Q: The target is a dinitrogenase iron-molybdenum cofactor biosynthesis domain-containing protein from Clostridium: MSYKVAIGTSDGKFVNQHFGKAAQFAIYEVEDKKFNLLEVRENNPACGDNGHQENAMYDSINLLLDCKIVLISMIGVGPDQVLFDKGILSYETSDSIENALQYVSSNIEGKYF

The starting minibinder is: NEENLSDEELRKKVRELLNALSEEYKNSAFFLIRMIGRAGFQKNKGIRERKFREAKEVYEKLKKKFPKRDRELLEKIYRLQVIAAERAAQ

Backbone model:
């Protein structure tokens, strides 16, 4: 069926944002290798100047709970583990959104990225 | 000799070993499998080496938690997955 992919992107073309620094996530719906941008969700990055960075991390993760996959340029082990425990798989890439979505839709099971 | 296995055979063996683990330990082993695989896909050598070191640290911590039988399975998983990831990095 379909599933949602959250993408850390600043330009709408490339996966280019570190999970802790992404100011927004582009949300795509993926079905049978067809990709549709659904929305862009604004986010307060976890790696800000605020002393409560862990709370901001959970706020970012809570923003993505309806997604199965998160595409970002980099993610630390901590946030990666939290996403994983909630059934959300993160993938690190710097590729175009189109290429990254093709790889994910074809090769989900930890074989790539 | 495990290094003679094809990529497909390596993936199949890792999956079999994962499935043989006691249920309590499968999720943490799968997380480790993903960490190692992700490291193998890093193009930047410095980042790749750091990601492998992070994965090894997780592996060593898991080993201490796993009972003997599951630990032996985890050791094989780690070894085979590293072989596969190092091939992907070539």
């Amino acid at each position: 069926m379909s599933y949602k992919v959250a993408i850390g992107t600043s330009d709408g073309k490339f996966v280019n944002q570190h999970f802790g620094k992404a100011a927004q996530f582009a949300i795509y719906e993926v079905e049978d290798k067809k990709f549709n941008l659904l929305e862009v969700r604004e986010n307060n990055p976890a790696c800000g100047d605020n002393g409560h960075q862990e709370n901001a991390m959970y706020d970012s993760i809570n923003l993505l709970l309806d997604c199965k996959i998160v595409l970002i340029s980099m993610i630390g082990v901590g946030p990666d583990q939290v996403l994983f425990d909630k059934g959300i798989l993160s993938y690190e890439t710097s590729d175009s959104i189109e290429n990254a979505l093709q790889y994910v839709s074809s090769n989900i099971e930890g074989k790539y990225f | 000799n495990e290094e003679n296995l094809s990529d497909e055979e390596l993936r199949k063996k890792v999956r079999e070993l994962l499935n043989a683990l006691s249920e309590e330990y499968k999720n943490s082993a799968f997380f480790l499998i993903r960490m190692i695989g992700r490291a193998g896909f890093q193009k930047n050598k410095g980042i790749r080496e750091r990601k492998f070191r992070e994965a090894k640290e997780v592996y060593e911590k898991l080993k201490k938690k796993f009972p003997k039988r599951d630990r032996e399975l985890l050791e094989k998983i780690y070894r085979l997955q590293v072989i596969a990831a190092e091939r992907a990095a070539q």

All structures and binding outcomes here are computational predictions, not measurements.

The first candidate is F41L, in binder helix 2, where F41 has no consistent target contact. What happens to affinity?

A: Predicted affinity holds steady. L41 rests against target Y112 in a different pose, with no evident benefit. The starting design remains the parent, the best so far, on which each candidate is built.

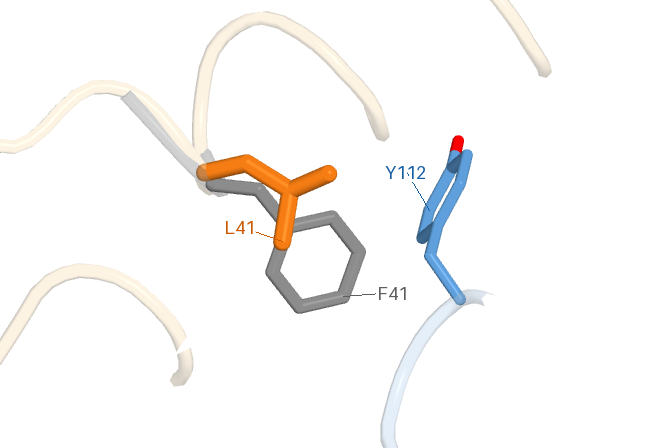
F41L by target Y112, with the old binder overlaid on the new pose: old side chain gray, new orange, target residues blue. These views use one predicted model apiece and draw its polar contacts as dashes; the discussion ignores those that don't recur across predictions.

Q: Binder R38, in helix 2, forms a salt bridge with target D80, hydrogen-bonds to S90 and touches E92. What's the likely effect of R38W?

A: Likely no real change, so R38 stays. In a shifted pose, tryptophan keeps the bond to the target's S90 backbone and lies against L89, S90, Y91, I108 and Y112. That packing may offset the lost salt bridge.

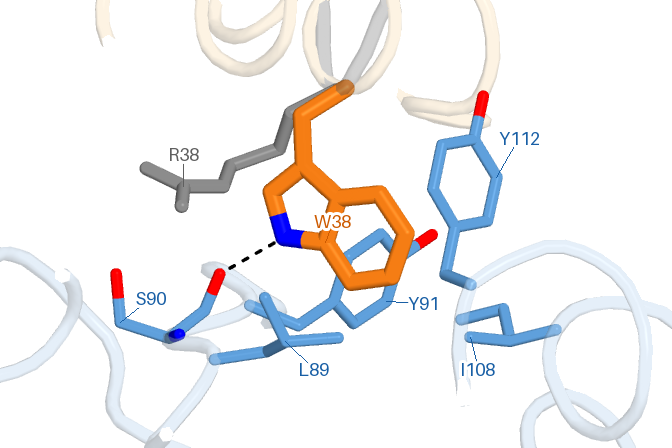
R38W, overlaid on the new pose, with target L89, S90, Y91, I108 and Y112.

Q: Binder loop residue Q42 hydrogen-bonds to target E92. Does Q42N bring stronger binding than the parent's?

A: Yes, predicted binding is far stronger, and this becomes the parent. N42 makes no lasting contact itself, but binder R11 now reaches target F113, and binder R38 packs against target Y112 instead of E92. The shorter side chain may let the binder settle better.

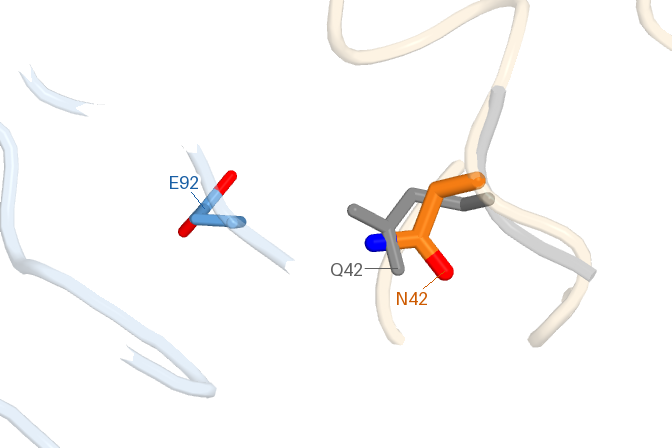
Q42N beside target E92.

Q: Binder F31, in helix 2, lies against V77, D80, Q81 and F84 on a target helix. Does F31Q strengthen or weaken the complex?

A: It greatly weakens the modelled complex. The pose changes, and glutamine retains only target V77. This patch probably needs a broad nonpolar face, which an amide cannot supply.

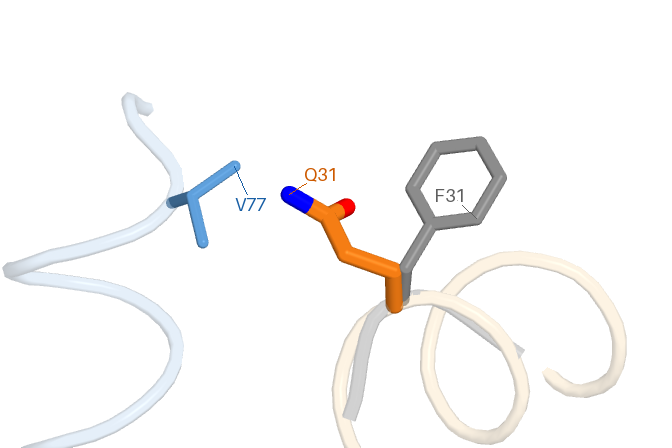
F31Q, overlaid on the new pose, with target V77.

Q: In binder helix 1, L18 touches target F113. What happens to affinity with L18Y?

A: Predicted affinity falls sharply. Tyrosine hydrogen-bonds to target Q81 and meets F84, but in a different pose, suggesting that the larger ring doesn't fit the parent's arrangement.

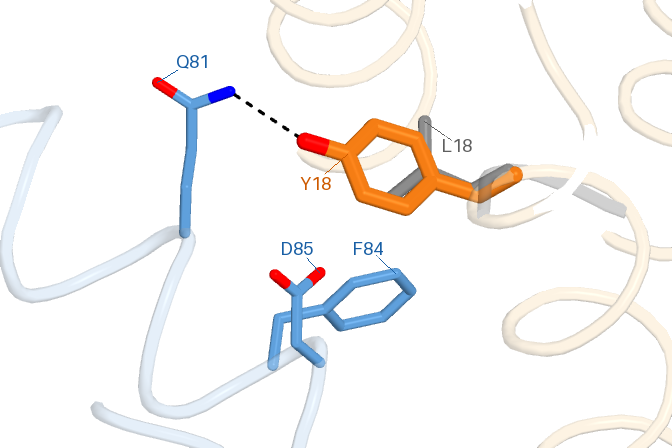
L18Y, overlaid on the new pose, with target Q81, F84 and D85.

Q: Binder R38 engages target D80, S90 and Y112, while binder K51, in helix 3, bonds to the target's I75 backbone and pairs with E92. What's the likely effect of R38E+K51L?

A: Likely a large loss in binding, with no reliable pose emerging. Removing two positive charges and adding a negative one near acidic target residues is a plausible cause, though the substitutions' shares can't be separated.

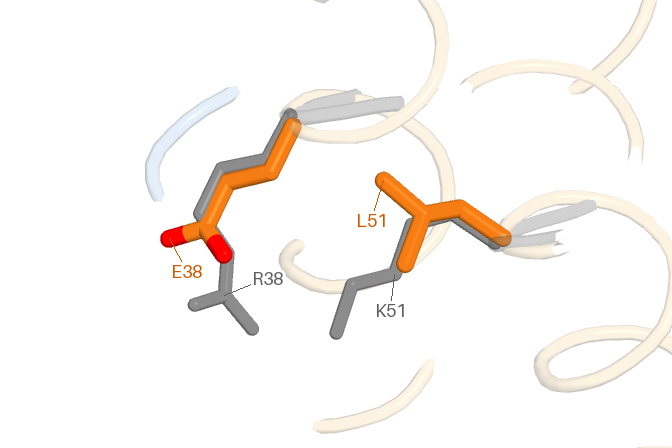
R38E+K51L, overlaid on the new pose, with no target residue near enough to draw.

Q: Binder R15, in helix 1, touches target F113, and binder F41 grazes target K111 and Y112. Does R15M+F41Y bind more strongly than the parent?

A: No, predicted binding matches the parent's, and neither substitution is kept. M15 still touches target F113 and Y41 meets target Y112, but binder R11 and L18 lose contacts with F113, perhaps cancelling any gain.

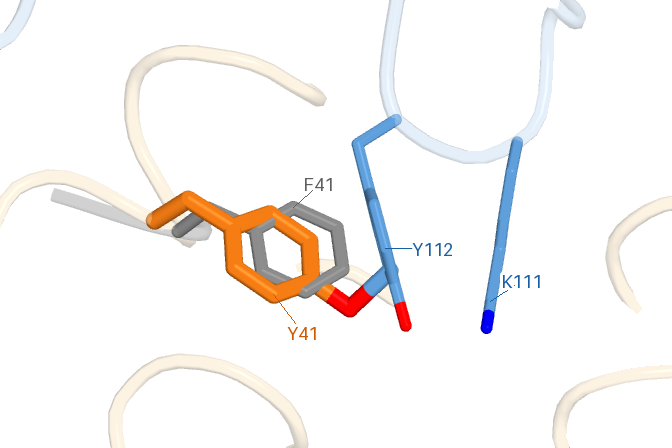
F41Y with target K111 and Y112.

Q: Binder F30, in helix 2, contacts target F84 and F113. Does F30A strengthen or weaken the complex?

A: It strengthens the modelled complex and joins Q42N in the parent. Alanine still touches target F84, and the pose shifts: binder N27 bonds to target D85, and binder F41 reaches target Y91 and Y103, while helix 1 loses contacts with target F113. Removing the ring may allow this reseating.

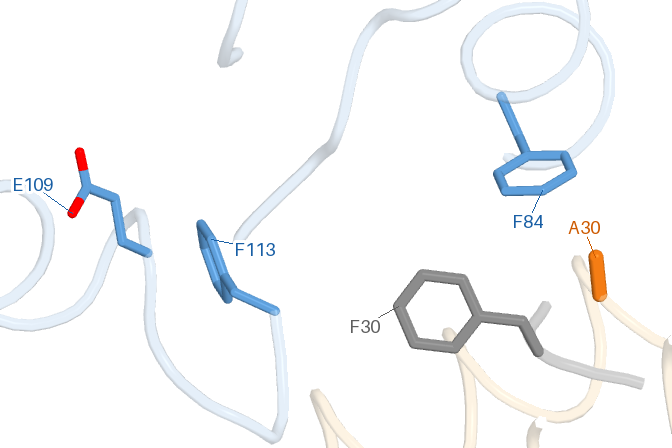
F30A with target F84, E109 and F113.

Q: Binder F41 now sits against target Y91, Y103 and N107, its backbone bonded to Y103. What happens to affinity with F41I?

A: Computed affinity holds steady, so F41 stays. Isoleucine keeps the backbone bond and packs against target Y112 and F113 instead, apparently an even trade.

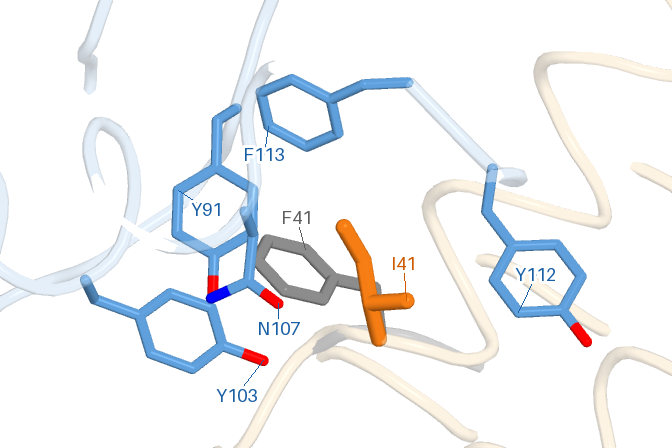
F41I with target Y91, Y103, N107, Y112 and F113.

Q: Binder K51 bonds to the target's I75 backbone and lies along E92, forming a salt bridge. What's the likely effect of K51N?

A: Likely a large loss in binding. Asparagine manages only a hydrogen bond to target E92, and binder F41 loses its bond to target Y103. Lysine's charge and reach probably both matter.

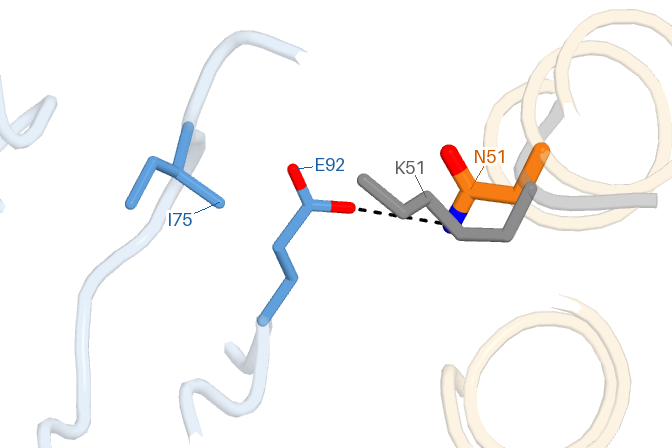
K51N with target I75 and E92.

Q: Binder R11, in helix 1, has no consistent target contact in this parent. Does R11Q bring stronger binding?

A: No, expected binding is about the same, and the parent stands. Glutamine also makes no lasting contact, which likely explains the indifference.

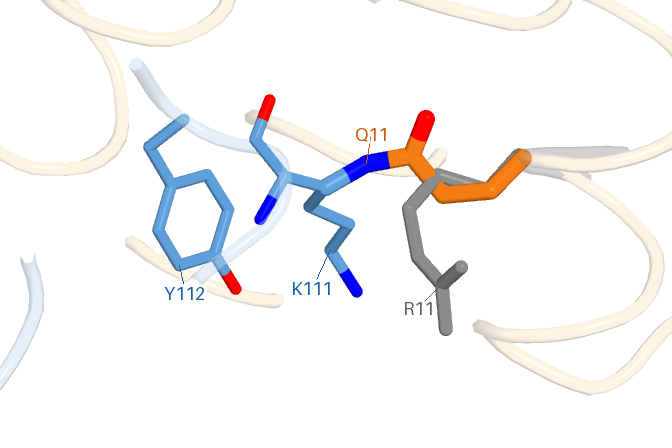
R11Q with target K111 and Y112.

Q: Binder I47, in helix 3, rests on target E92. Does I47Y strengthen or weaken the complex?

A: It weakens the predicted complex. Tyrosine adds a hydrogen bond to target E92, but the pose shifts and binder F41 loses contacts with target Y91, Y103 and N107. The added bulk seems to cost more than the bond returns.

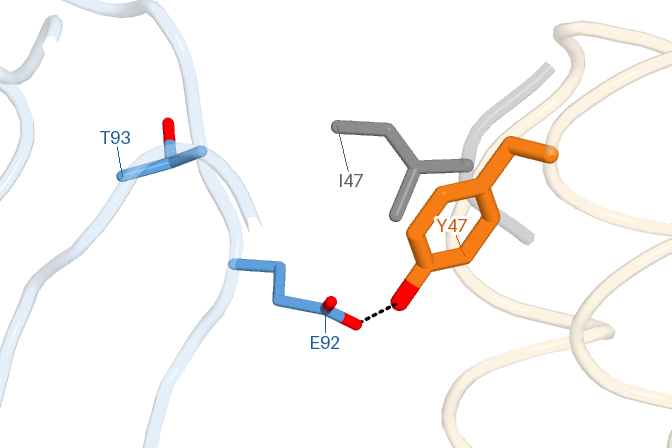
I47Y with target E92 and T93.

Q: In binder helix 2, N27 hydrogen-bonds to target D85, and G37 has no regular partner. What happens to affinity with N27M+G37Y?

A: Predicted affinity falls steeply. Methionine only brushes target F84 and D85, while tyrosine meets target F113. The lost hydrogen bond, crowding where glycine sat, or both could be responsible.

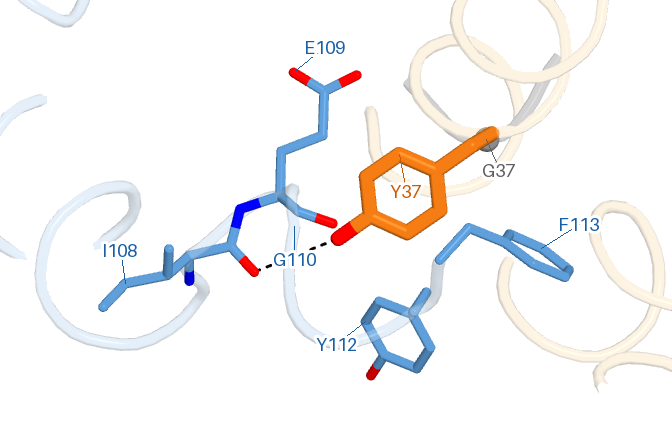
G37Y with target I108, E109, G110, Y112 and F113.

Q: What's the likely effect of F41E, replacing the binder ring that touches target Y91, Y103 and N107?

A: Likely no real change, so it isn't kept. Glutamate forms a salt bridge with target K111 and touches Y112. The backbone bond to target Y103 survives, which may help explain this position's tolerance.

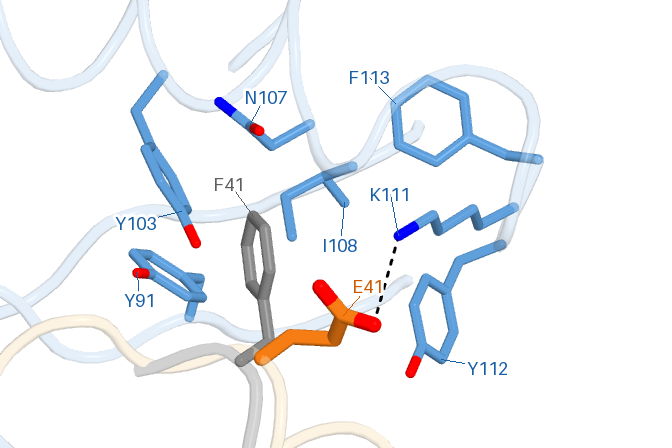
F41E with target residues including Y103, K111 and Y112.

Q: Binder loop residue K43 forms a salt bridge with target D95 and leans on Y103. Does K43R bring stronger binding?

A: No, modelled binding matches the parent's, and K43 stays. Arginine keeps the contact with target Y103 without the salt bridge, suggesting that this pairing contributes little.

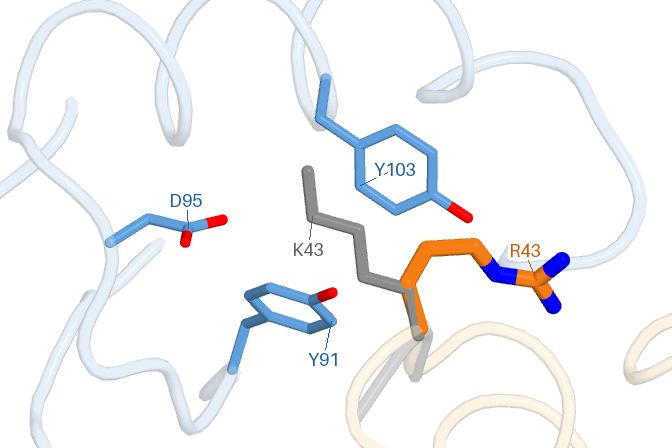
K43R with target Y91, D95 and Y103.

Q: Binder M35, in helix 2, touches target V77. Does M35N strengthen or weaken the complex?

A: It weakens the computed complex. Asparagine leaves target V77 and only grazes D80. Binder V58 moves against that valine, but probably can't replace methionine's long nonpolar side chain.

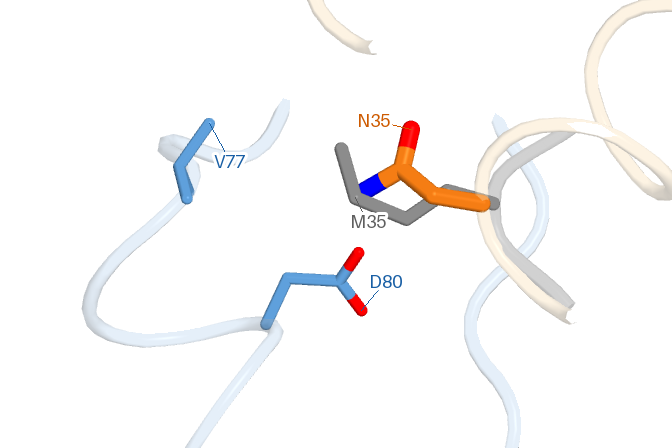
M35N with target V77 and D80.

Q: Binder R34, in helix 2, touches target F84, L89 and F113 and bonds to the F113 backbone. Binder F41 still meets target Y91, Y103 and N107. What happens to affinity with R34M+F41I?

A: Predicted affinity rises, and both substitutions are kept. M34 packs against target F84, L89 and Y112, while I41 meets target I108 and Y112 and retains the backbone bond to Y103. Since F41I alone is neutral, the gain probably comes from methionine suiting this nonpolar patch, alone or together with isoleucine.

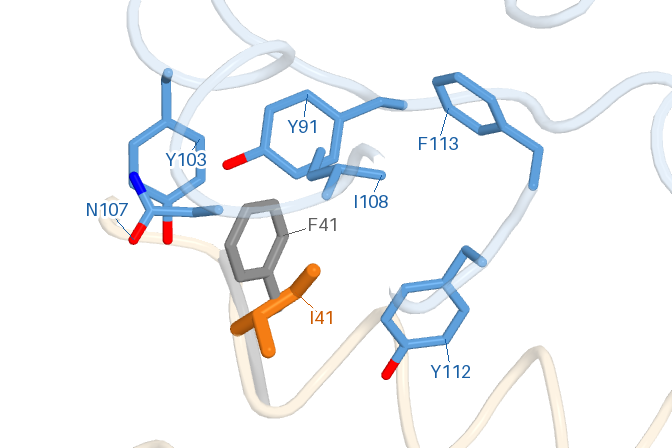
F41I with target Y91, Y103, N107, I108, Y112 and F113.

Q: Which design is best overall?

A: The one carrying F30A+R34M+F41I+Q42N, predicted to bind far better than the start, with a confidently modelled interface: NEENLSDEELRKKVRELLNALSEEYKNSAAFLIMMIGRAGINKNKGIRERKFREAKEVYEKLKKKFPKRDRELLEKIYRLQVIAAERAAQ

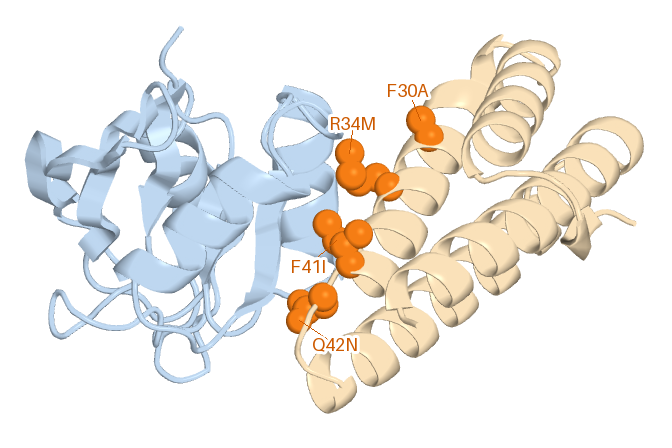
The final complex, with the target pale blue, the binder pale orange and the side chains changed from the start as orange spheres.

Q: What does this target want from a binder?

A: The predictions favor a nonpolar face on binder helix 2: aromatic F31 against the target helix from V77 to F84, M35 on target V77, and M34 on target F84, L89 and Y112, with a small residue at binder position 30.

Around that face, they favor a long, positive K51 beside target E92, isoleucine over tyrosine at binder position 47, and asparagine over glutamine at 42, which ends up against target Y91 and the E92 backbone. Binder R38 pairs with target D80 and S90, though tryptophan does about as well. Binder N27 and G37 look worth keeping, although they are only changed together. Binder position 41 accepts varied side chains, and 11 and 43 tolerate the substitutions tried.

The predictions disfavor polar replacements at binder positions 31 and 35, added bulk at 18 and 47, and stripping positive charge from the side facing target D80 and E92. A new hydrogen bond is no assurance of better predicted binding when the pose moves with it.